Mutating a minibinder against a cupin domain protein

The starting design is an 88-residue minibinder that lays its second strand alongside a strand of its target, an (S)-ureidoglycine aminohydrolase cupin domain-containing protein. All structures and binding effects described here are computed estimates that only experiments could confirm.

Target sequence: MTTLASGIKLDSSPSEAELKSLGVTSWPTWGCEASNFPWSYSSTETAYVLKGRVIVTPDGGEPVEVKAGDLVTFPAGMSCTWDVKEAVHKHYKFH

Starting design: QLYVEFTVRLTDKNGNSIRQYFSIPEESPIGKRVLRAFKKLSKKGKLTLSREEFLKNFGDPREFLHVGPEKYEIFEFELPESSQKLLQ

This is the structural model for those sequences.
């Protein structure tokens, strides 16, 4: 797992044990088509990406690729742009 | 646990839209609000709301829509036909 300068935490190969311990499969899911939109986090989000590929660019920061198989945490207070390259589908939880 | 599945198409004032897909626990606060809105307001599992009507029925949409809701004017909800019996 890597914590980026923006505060995004990214794990490109989370273990099945970790996903089970978190209870990921019981979380709600969200998805959307390829698109581009601004977003801001009022709460920290942890997500497990089931399908797709997104470039998330924090305001004033470096772009981050998030794709199928990734476990990612977006920190509360971050503003960003989501550039959905391939239709995305994820489990998610706000903290 | 049982989930309500639905889609929402959000359309801005320029006519551009984005479609979102949800599966949310029926007993969650958001799931209960979605089912209540469909039962009360929908026609054959379809529901179209203005921003004002959306806020009246759901409050701050940032809790589940995952987009900046301020630019969207029309919210079109659709419950799959197989799930429309939940509206009985």
């Amino acid at each position: 797992m890597t914590t980026l300068a923006s505060g995004i935490k990214l794990d490109s190969s989370p273990s099945e044990a970790e996903l089970k311990s978190l209870g990921v499969t019981s979380w709600p899911t969200w998805g959307c088509e390829a698109s581009n939109f601004p977003w801001s986090y009022s709460s920290t989000e942890t997500a497990y990406v089931l399908k797709g590929r997104v470039i998330v660019t924090p305001d004033g920061g470096e772009p981050v690729e998030v794709k199928a198989g990734d476990l990612v945490t977006f920190p509360a207070g971050m503003s960003c742009t989501w550039d959905v390259k391939e239709a995305v589908h994820k489990h998610y939880k706000f903290h | 646990q049982l989930y309500v599945e639905f889609t929402v198409r959000l359309t801005d004032k320029n006519g551009n839209s984005i479609r979102q897909y949800f599966s949310i626990p029926e007993e969650s606060p958001i799931g209960k609000r979605v089912l209540r809105a469909f039962k009360k307001l929908s026609k054959k599992g379809k529901l179209t709301l203005s921003r004002e009507e959306f806020l009246k029925n759901f409050g701050d949409p940032r809790e589940f829509l995952h987009v900046g809701p301020e630019k969207y004017e029309i919210f079109e909800f659709e419950l799959p036909e197989s799930s429309q019996k939940l509206l009985q």

The backbones of binder Tyr21 and Ser23 pair with target Gly31 and Thr29. Along the same binder strand, Gln20 hydrogen-bonds to target Trp30, Phe22 rests against that tryptophan, Arg19 forms a salt bridge with target Glu33, and Pro25 meets target Pro28. A binder loop carrying Arg62, His66 and Val67 covers the target's aromatic Trp30, Phe37, Trp39, Tyr92 and Phe94. Each mutant is made from, and compared with, the parent sequence, meaning the best design so far.

1. Changing binder Gln20 to Val and Val67 to Leu is disfavored by the calculation. Val20 touches target Trp30 and Cys32 but cannot make glutamine's hydrogen bond to Trp30. Leu67 keeps target Phe37 and also reaches Trp30, while binder Tyr21 loses a hydrogen bond to target Glu33. The added nonpolar contact may not repay the lost polar bonds.

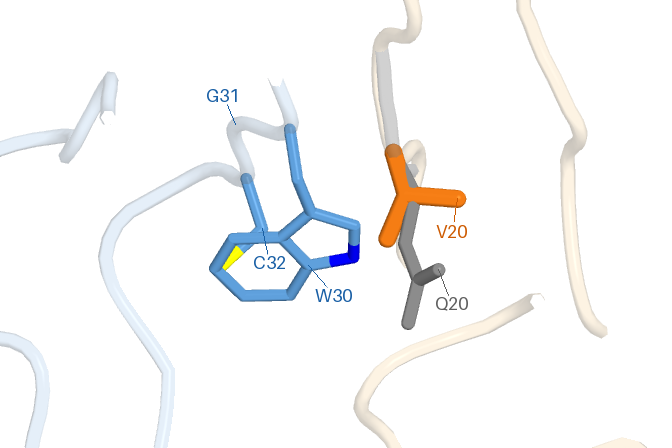
Gln20 to Val beside target Trp30, Gly31 and Cys32, with the old side chain gray, the new one orange and target residues blue. The close-ups each come from a single predicted structure, whose polar contacts are dashed; the text counts only contacts that most of the models share.

2. With Gln20 to Tyr, Pro25 to Leu and Gly68 to Val, the modelled interaction gets weaker. Tyr20 lies against target Trp30 and Cys32 without the hydrogen bond, and Leu25 leaves target Pro28 for Ser26. Val68 meets target Trp39 as binder Arg62 lets go of it, and binder His66 trades target Tyr92 and Phe94 for Trp82. Any of these shifts could contribute.

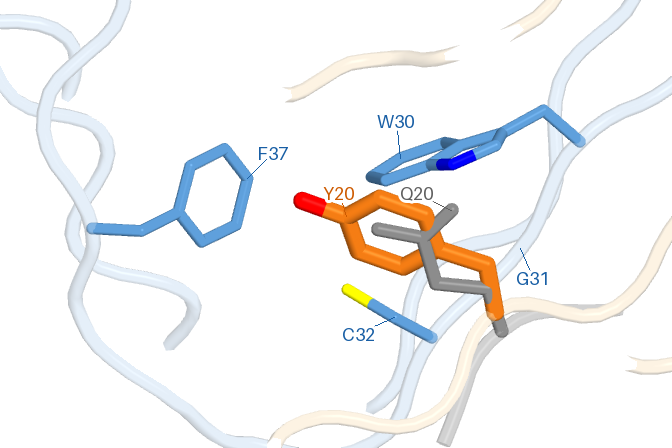
Gln20 to Tyr with target Trp30, Gly31, Cys32 and Phe37.

3. Gln20 to Thr with Val67 to Leu leaves predicted binding about the same, so the parent sequence stays. Thr20 also contacts target Trp30 and Cys32 without the hydrogen bond, Leu67 stays on target Phe37, and binder Arg19 gains backbone pairing with target Glu33. Only position 20 differs from the first mutant, suggesting that polar threonine suits the site better than the similarly shaped valine.

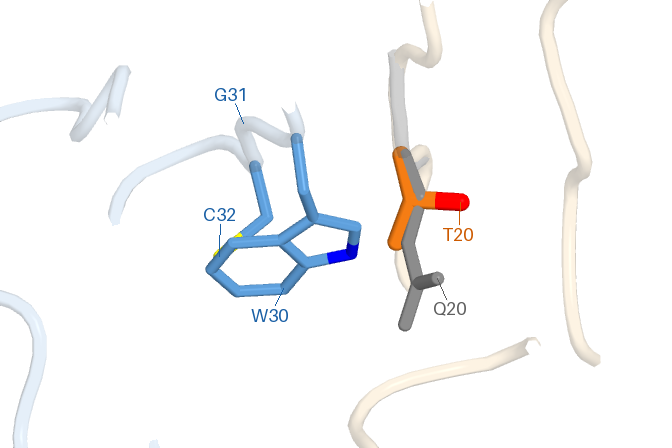
Gln20 to Thr with target Trp30, Gly31 and Cys32.

4. The combination of Arg62 to Lys, Leu65 to Gln and Glu70 to Pro is computed to be favorable, and becomes the parent sequence. Leu65 only grazed target Trp30, whereas Gln65 bonds to it through the backbone, lies against target Trp30, Lys90 and Tyr92, and hydrogen-bonds to target Glu45. An amide plausibly suits this mix of rings and charges, though no mutation is tested alone. Lys62 gives up target Trp39, and position 70 has no lasting contact before or after. Nearby, the backbone of binder Glu63 gains a bond to target Tyr92.

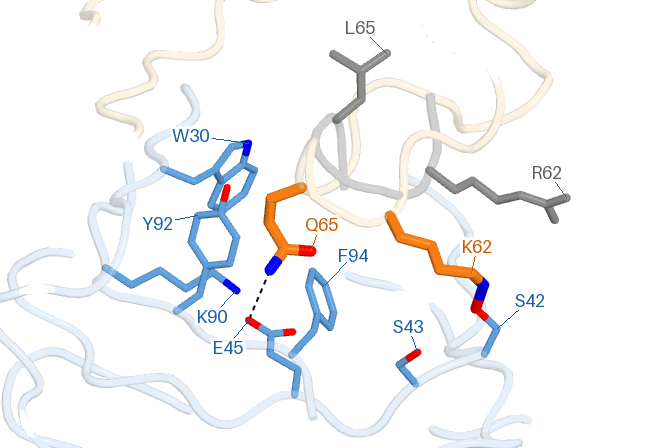
Leu65 to Gln and Arg62 to Lys among target Trp30, Ser42, Glu45, Lys90, Tyr92 and Phe94.

5. A mutant carrying Gln20 to Val and Glu63 to Asp is less likely to bind, by the model. Val20 preserves contact with target Trp30 and Cys32 but drops the hydrogen bond, and Asp63 loses the backbone bond to target Tyr92. Either loss could matter.

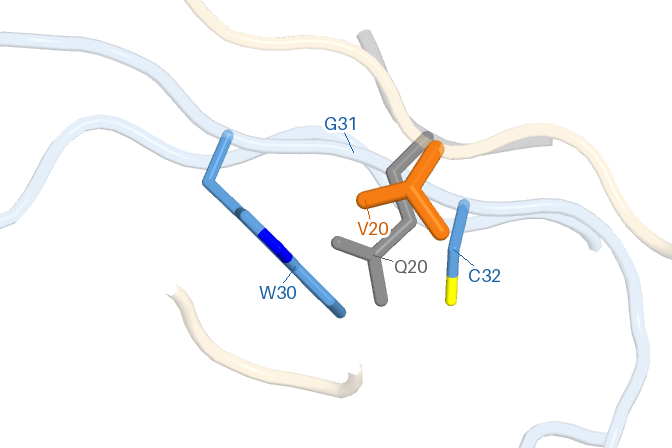
Gln20 to Val next to target Trp30, Gly31 and Cys32.

6. Phe22 to Ile together with His66 to Tyr is strongly disfavored by the calculation. Ile22 still touches target Trp30. His66 sat among target Trp30, Phe37, Trp39 and Trp82; of these Tyr66 keeps only Trp30, turning to target Tyr92 and Phe94 and hydrogen-bonding to Glu45 and Lys90. Leaving the aromatic cluster, or losing the ring at binder position 22, may cost far more than the new bonds return.

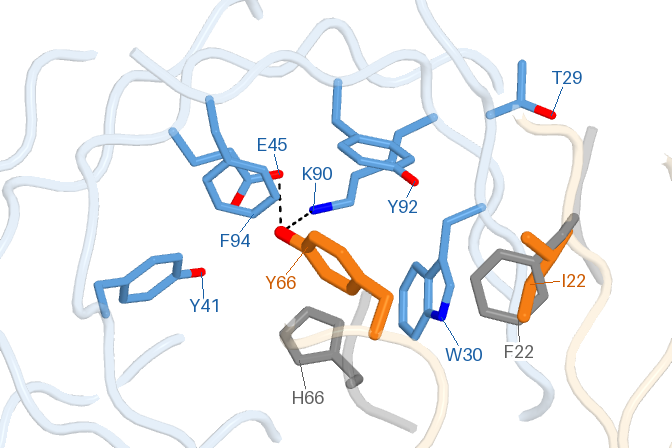
His66 to Tyr and Phe22 to Ile with target Trp30, Glu45, Lys90, Tyr92 and Phe94.

7. After Arg19 to Leu, Ile24 to Leu and Phe64 to Tyr, the modelled interaction weakens. Leu19 retains the backbone bonds to target Glu33 but has no charge for the salt bridge. Position 24 still only brushes target Pro28 and Tyr92, and Tyr64 gains just a faint touch of Tyr92. The missing charge pair is the likeliest explanation.

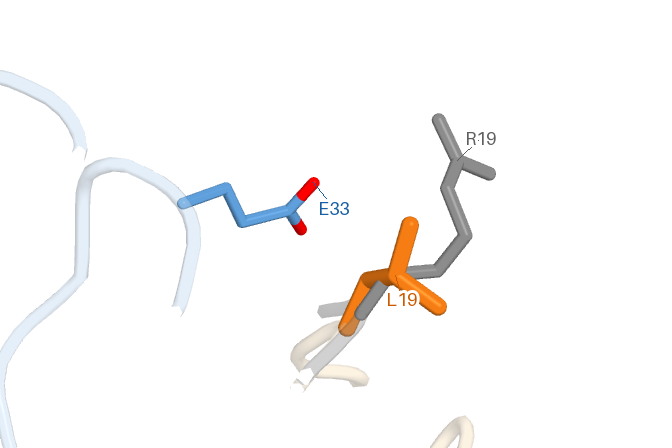
Arg19 to Leu beside target Glu33.

8. Gln20 to Val, Tyr21 to Arg and Glu63 to Asp are together computed to be unfavorable. Val20 again lacks the bond to target Trp30, and Arg21 keeps the backbone pairing with target Gly31 but not tyrosine's packing there. Binder Tyr3 also loses its bond to target Ser26. Asp63 retains the bond to target Tyr92 this time, which points toward the strand mutations.

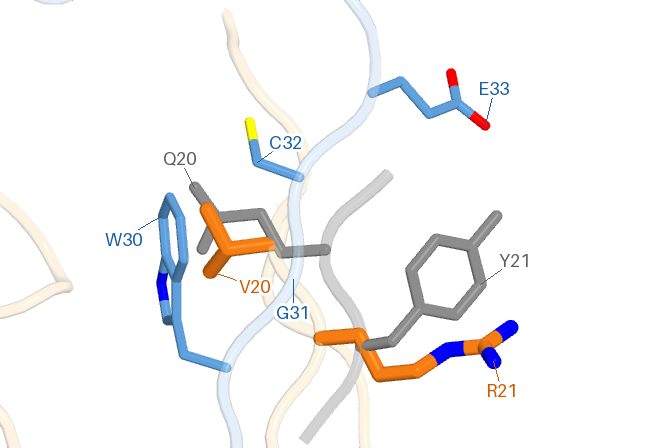
Gln20 to Val and Tyr21 to Arg along target Trp30, Gly31, Cys32 and Glu33.

9. Mutating Gln20 to Asn and Tyr21 to Met makes little difference to the calculation, and neither is carried forward. The shorter amide of Asn20 keeps the hydrogen bond to target Trp30 while giving up the packing, and Met21 both pairs with and rests on target Gly31, as tyrosine did. Binder position 21 apparently does not need a ring.

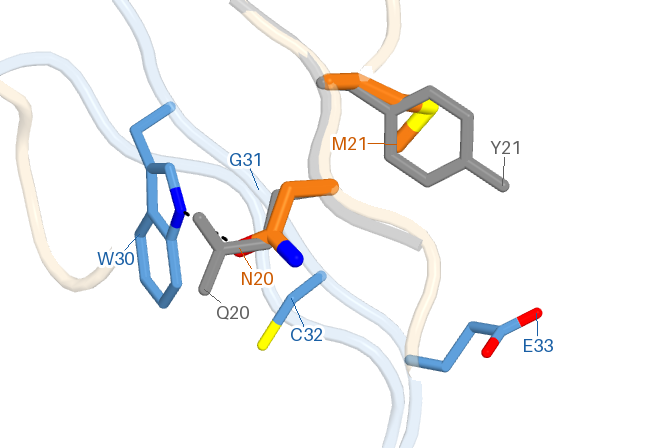
Tyr21 to Met and Gln20 to Asn along target Trp30, Gly31, Cys32 and Glu33.

10. With Pro25 to Met and Glu63 to Val, the design is much less likely to bind, by the model. Met25 leaves target Pro28 and only skims Ser26, binder Tyr3 loses its bond to that serine, and Val63 no longer bonds to target Tyr92. The previous mutant lost the Tyr92 bond without penalty, so loosening around Pro28, or valine's branching within the loop, seems a more plausible cause.

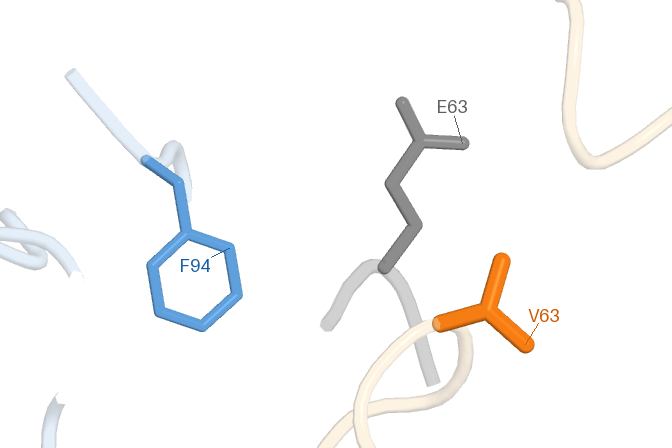
Glu63 to Val near target Phe94.

11. For Ile18 to Ser, Gln65 to Lys and Lys71 to Trp, the computed effect is unfavorable. Ser18 loses contact with target Ser35. Lys65 abandons glutamine's partners, including target Glu45 and Trp30, for Ser42, Ser43 and Phe94, while Trp71 exchanges a bond to the backbone of target Asn36 for contact with Pro38. Binder His66 also slips off target Trp39 and Trp82, suggesting a less suitable seating of the loop.

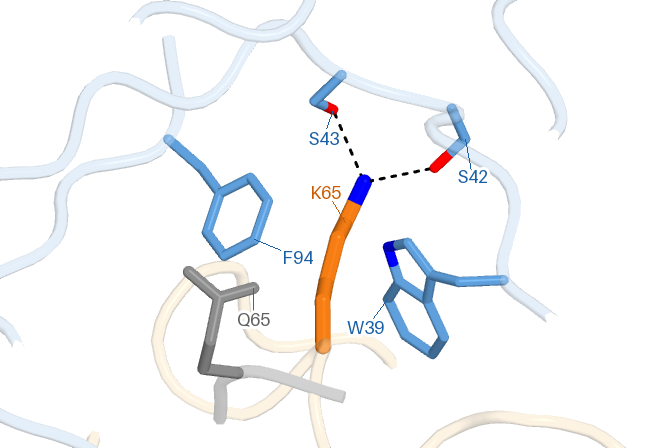
Gln65 to Lys with target Trp39, Ser42, Ser43 and Phe94, the old binder overlaid on the new pose.

12. Ser23 to His and Pro25 to Tyr leave the modelled interaction essentially unchanged, and the parent sequence is kept. His23 maintains the pairing with target Thr29, which uses only backbone atoms. Tyr25 stays on target Pro28 and adds a bond to the backbone of Ser26. Leucine and methionine both lost Pro28, so retaining it may be why tyrosine is tolerated.

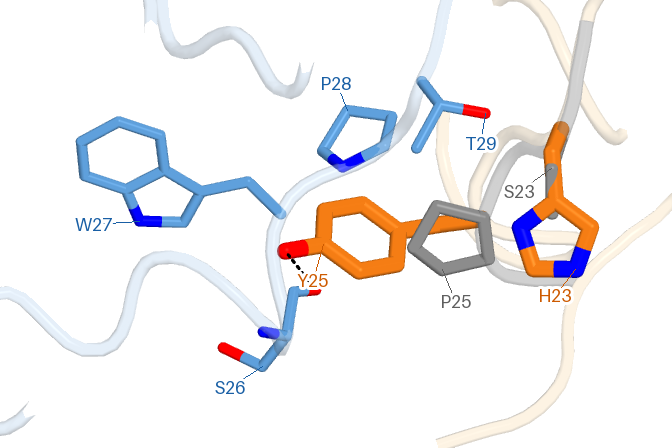
Pro25 to Tyr and Ser23 to His along target Ser26, Trp27, Pro28 and Thr29.

13. Binder Ile30 to Phe with Glu63 to Asp is favored by the calculation, and both enter the parent sequence. Phe30, in the binder's first helix, lightly touches target Tyr92 where isoleucine made no lasting contact, and Asp63 loses the backbone bond to that tyrosine. These contacts do not explain the gain. Asp63 previously appeared only alongside Val20, so its own effect remains unresolved.

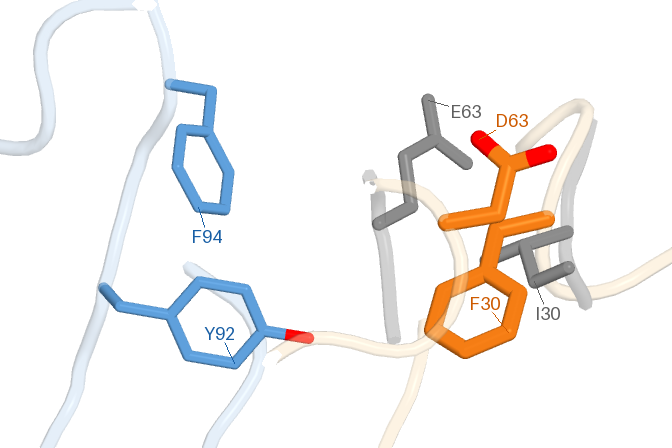
Glu63 to Asp and Ile30 to Phe near target Tyr92 and Phe94.

14. Asn14 to Asp plus Gln20 to Val weakens the modelled interaction. Loop position 14 stays clear of the target, while Val20 keeps target Trp30 and Cys32 as neighbors but forfeits the hydrogen bond. Valine is the likelier cause, although the added negative charge could contribute.

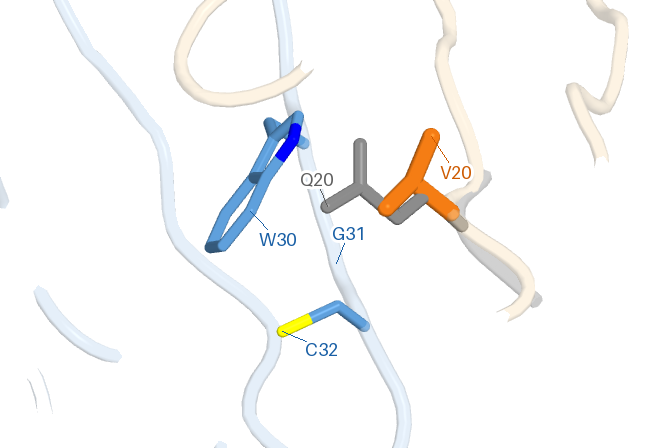
Gln20 to Val against target Trp30, Gly31 and Cys32.

15. Combining Gln20 to Val, Lys44 to Asn and Asn57 to His is computed to be unfavorable. Binder positions 44, in a loop, and 57, in the second helix, engage the target neither before nor after. The visible change is once more the lost bond to target Trp30, which strengthens the case against valine.

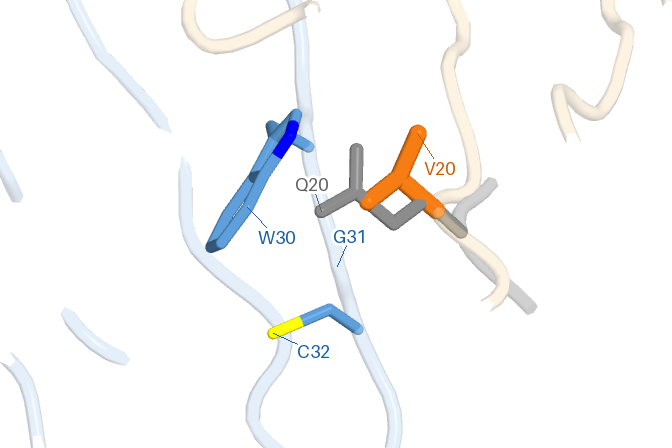
Gln20 to Val alongside target Trp30, Gly31 and Cys32.

16. Gly68 to Glu and Phe75 to Tyr make binding less likely, by the model. Glu68 grazes target Trp39, as glycine did, and also Ser40, while strand position 75 remains out of contact. Binder Pro69, however, loses target Phe37 and Trp39, and binder Lys71 loses its bond to target Asn36. Glycine may permit a loop shape that larger residues disturb.

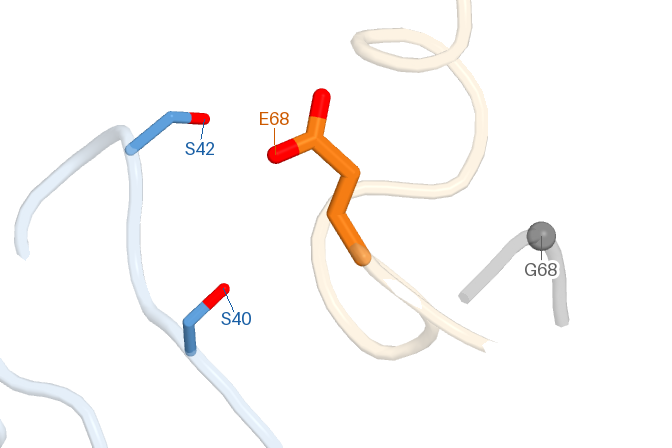
Gly68 to Glu near target Ser40 and Ser42, the old binder overlaid on the new pose.

The best design overall is mutant 13, which the calculation favors by a large margin over the start. It carries Ile30 to Phe, Arg62 to Lys, Glu63 to Asp, Leu65 to Gln and Glu70 to Pro, and its interface is predicted with confidence.

Final design: QLYVEFTVRLTDKNGNSIRQYFSIPEESPFGKRVLRAFKKLSKKGKLTLSREEFLKNFGDPKDFQHVGPPKYEIFEFELPESSQKLLQ

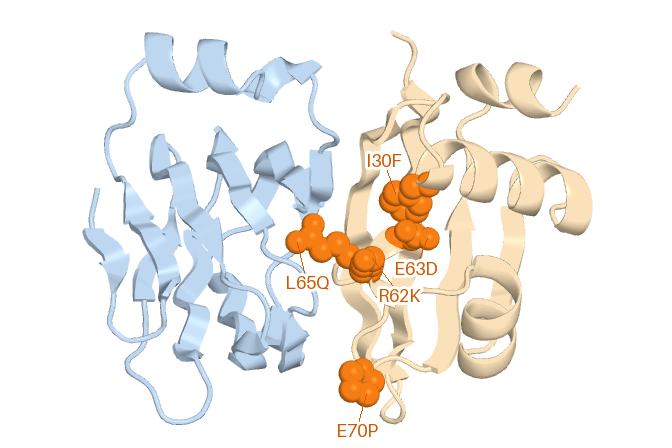
The final complex, with the target pale blue, the binder pale orange and side chains that differ from the start shown as orange spheres.

Against this target, the predictions favor a binder strand whose positions 19, 21 and 23 pair with the backbone of target Glu33, Gly31 and Thr29. On that strand they favor a positive charge at 19, a modestly sized polar side chain at 20 (glutamine, with asparagine or threonine tolerated), and a ring at 25 that stays on target Pro28. Binder positions 21 and 23 accept some variation, while Phe22 is best left against target Trp30.

In the binder loop, the favored arrangement has polar Gln65 bonding to target Glu45, His66 nestled among target Trp30, Trp39 and Trp82, and glycine at 68. Binder Pro69 and Pro70 cover target Phe37, Pro38 and Trp39, and binder Lys71 reaches the backbone of target Asn36. The predictions argue most consistently against valine at binder position 20, and most sharply against Ile22 with Tyr66 and Met25 with Val63. Because the mutations came in groups, these preferences for single positions remain inferences.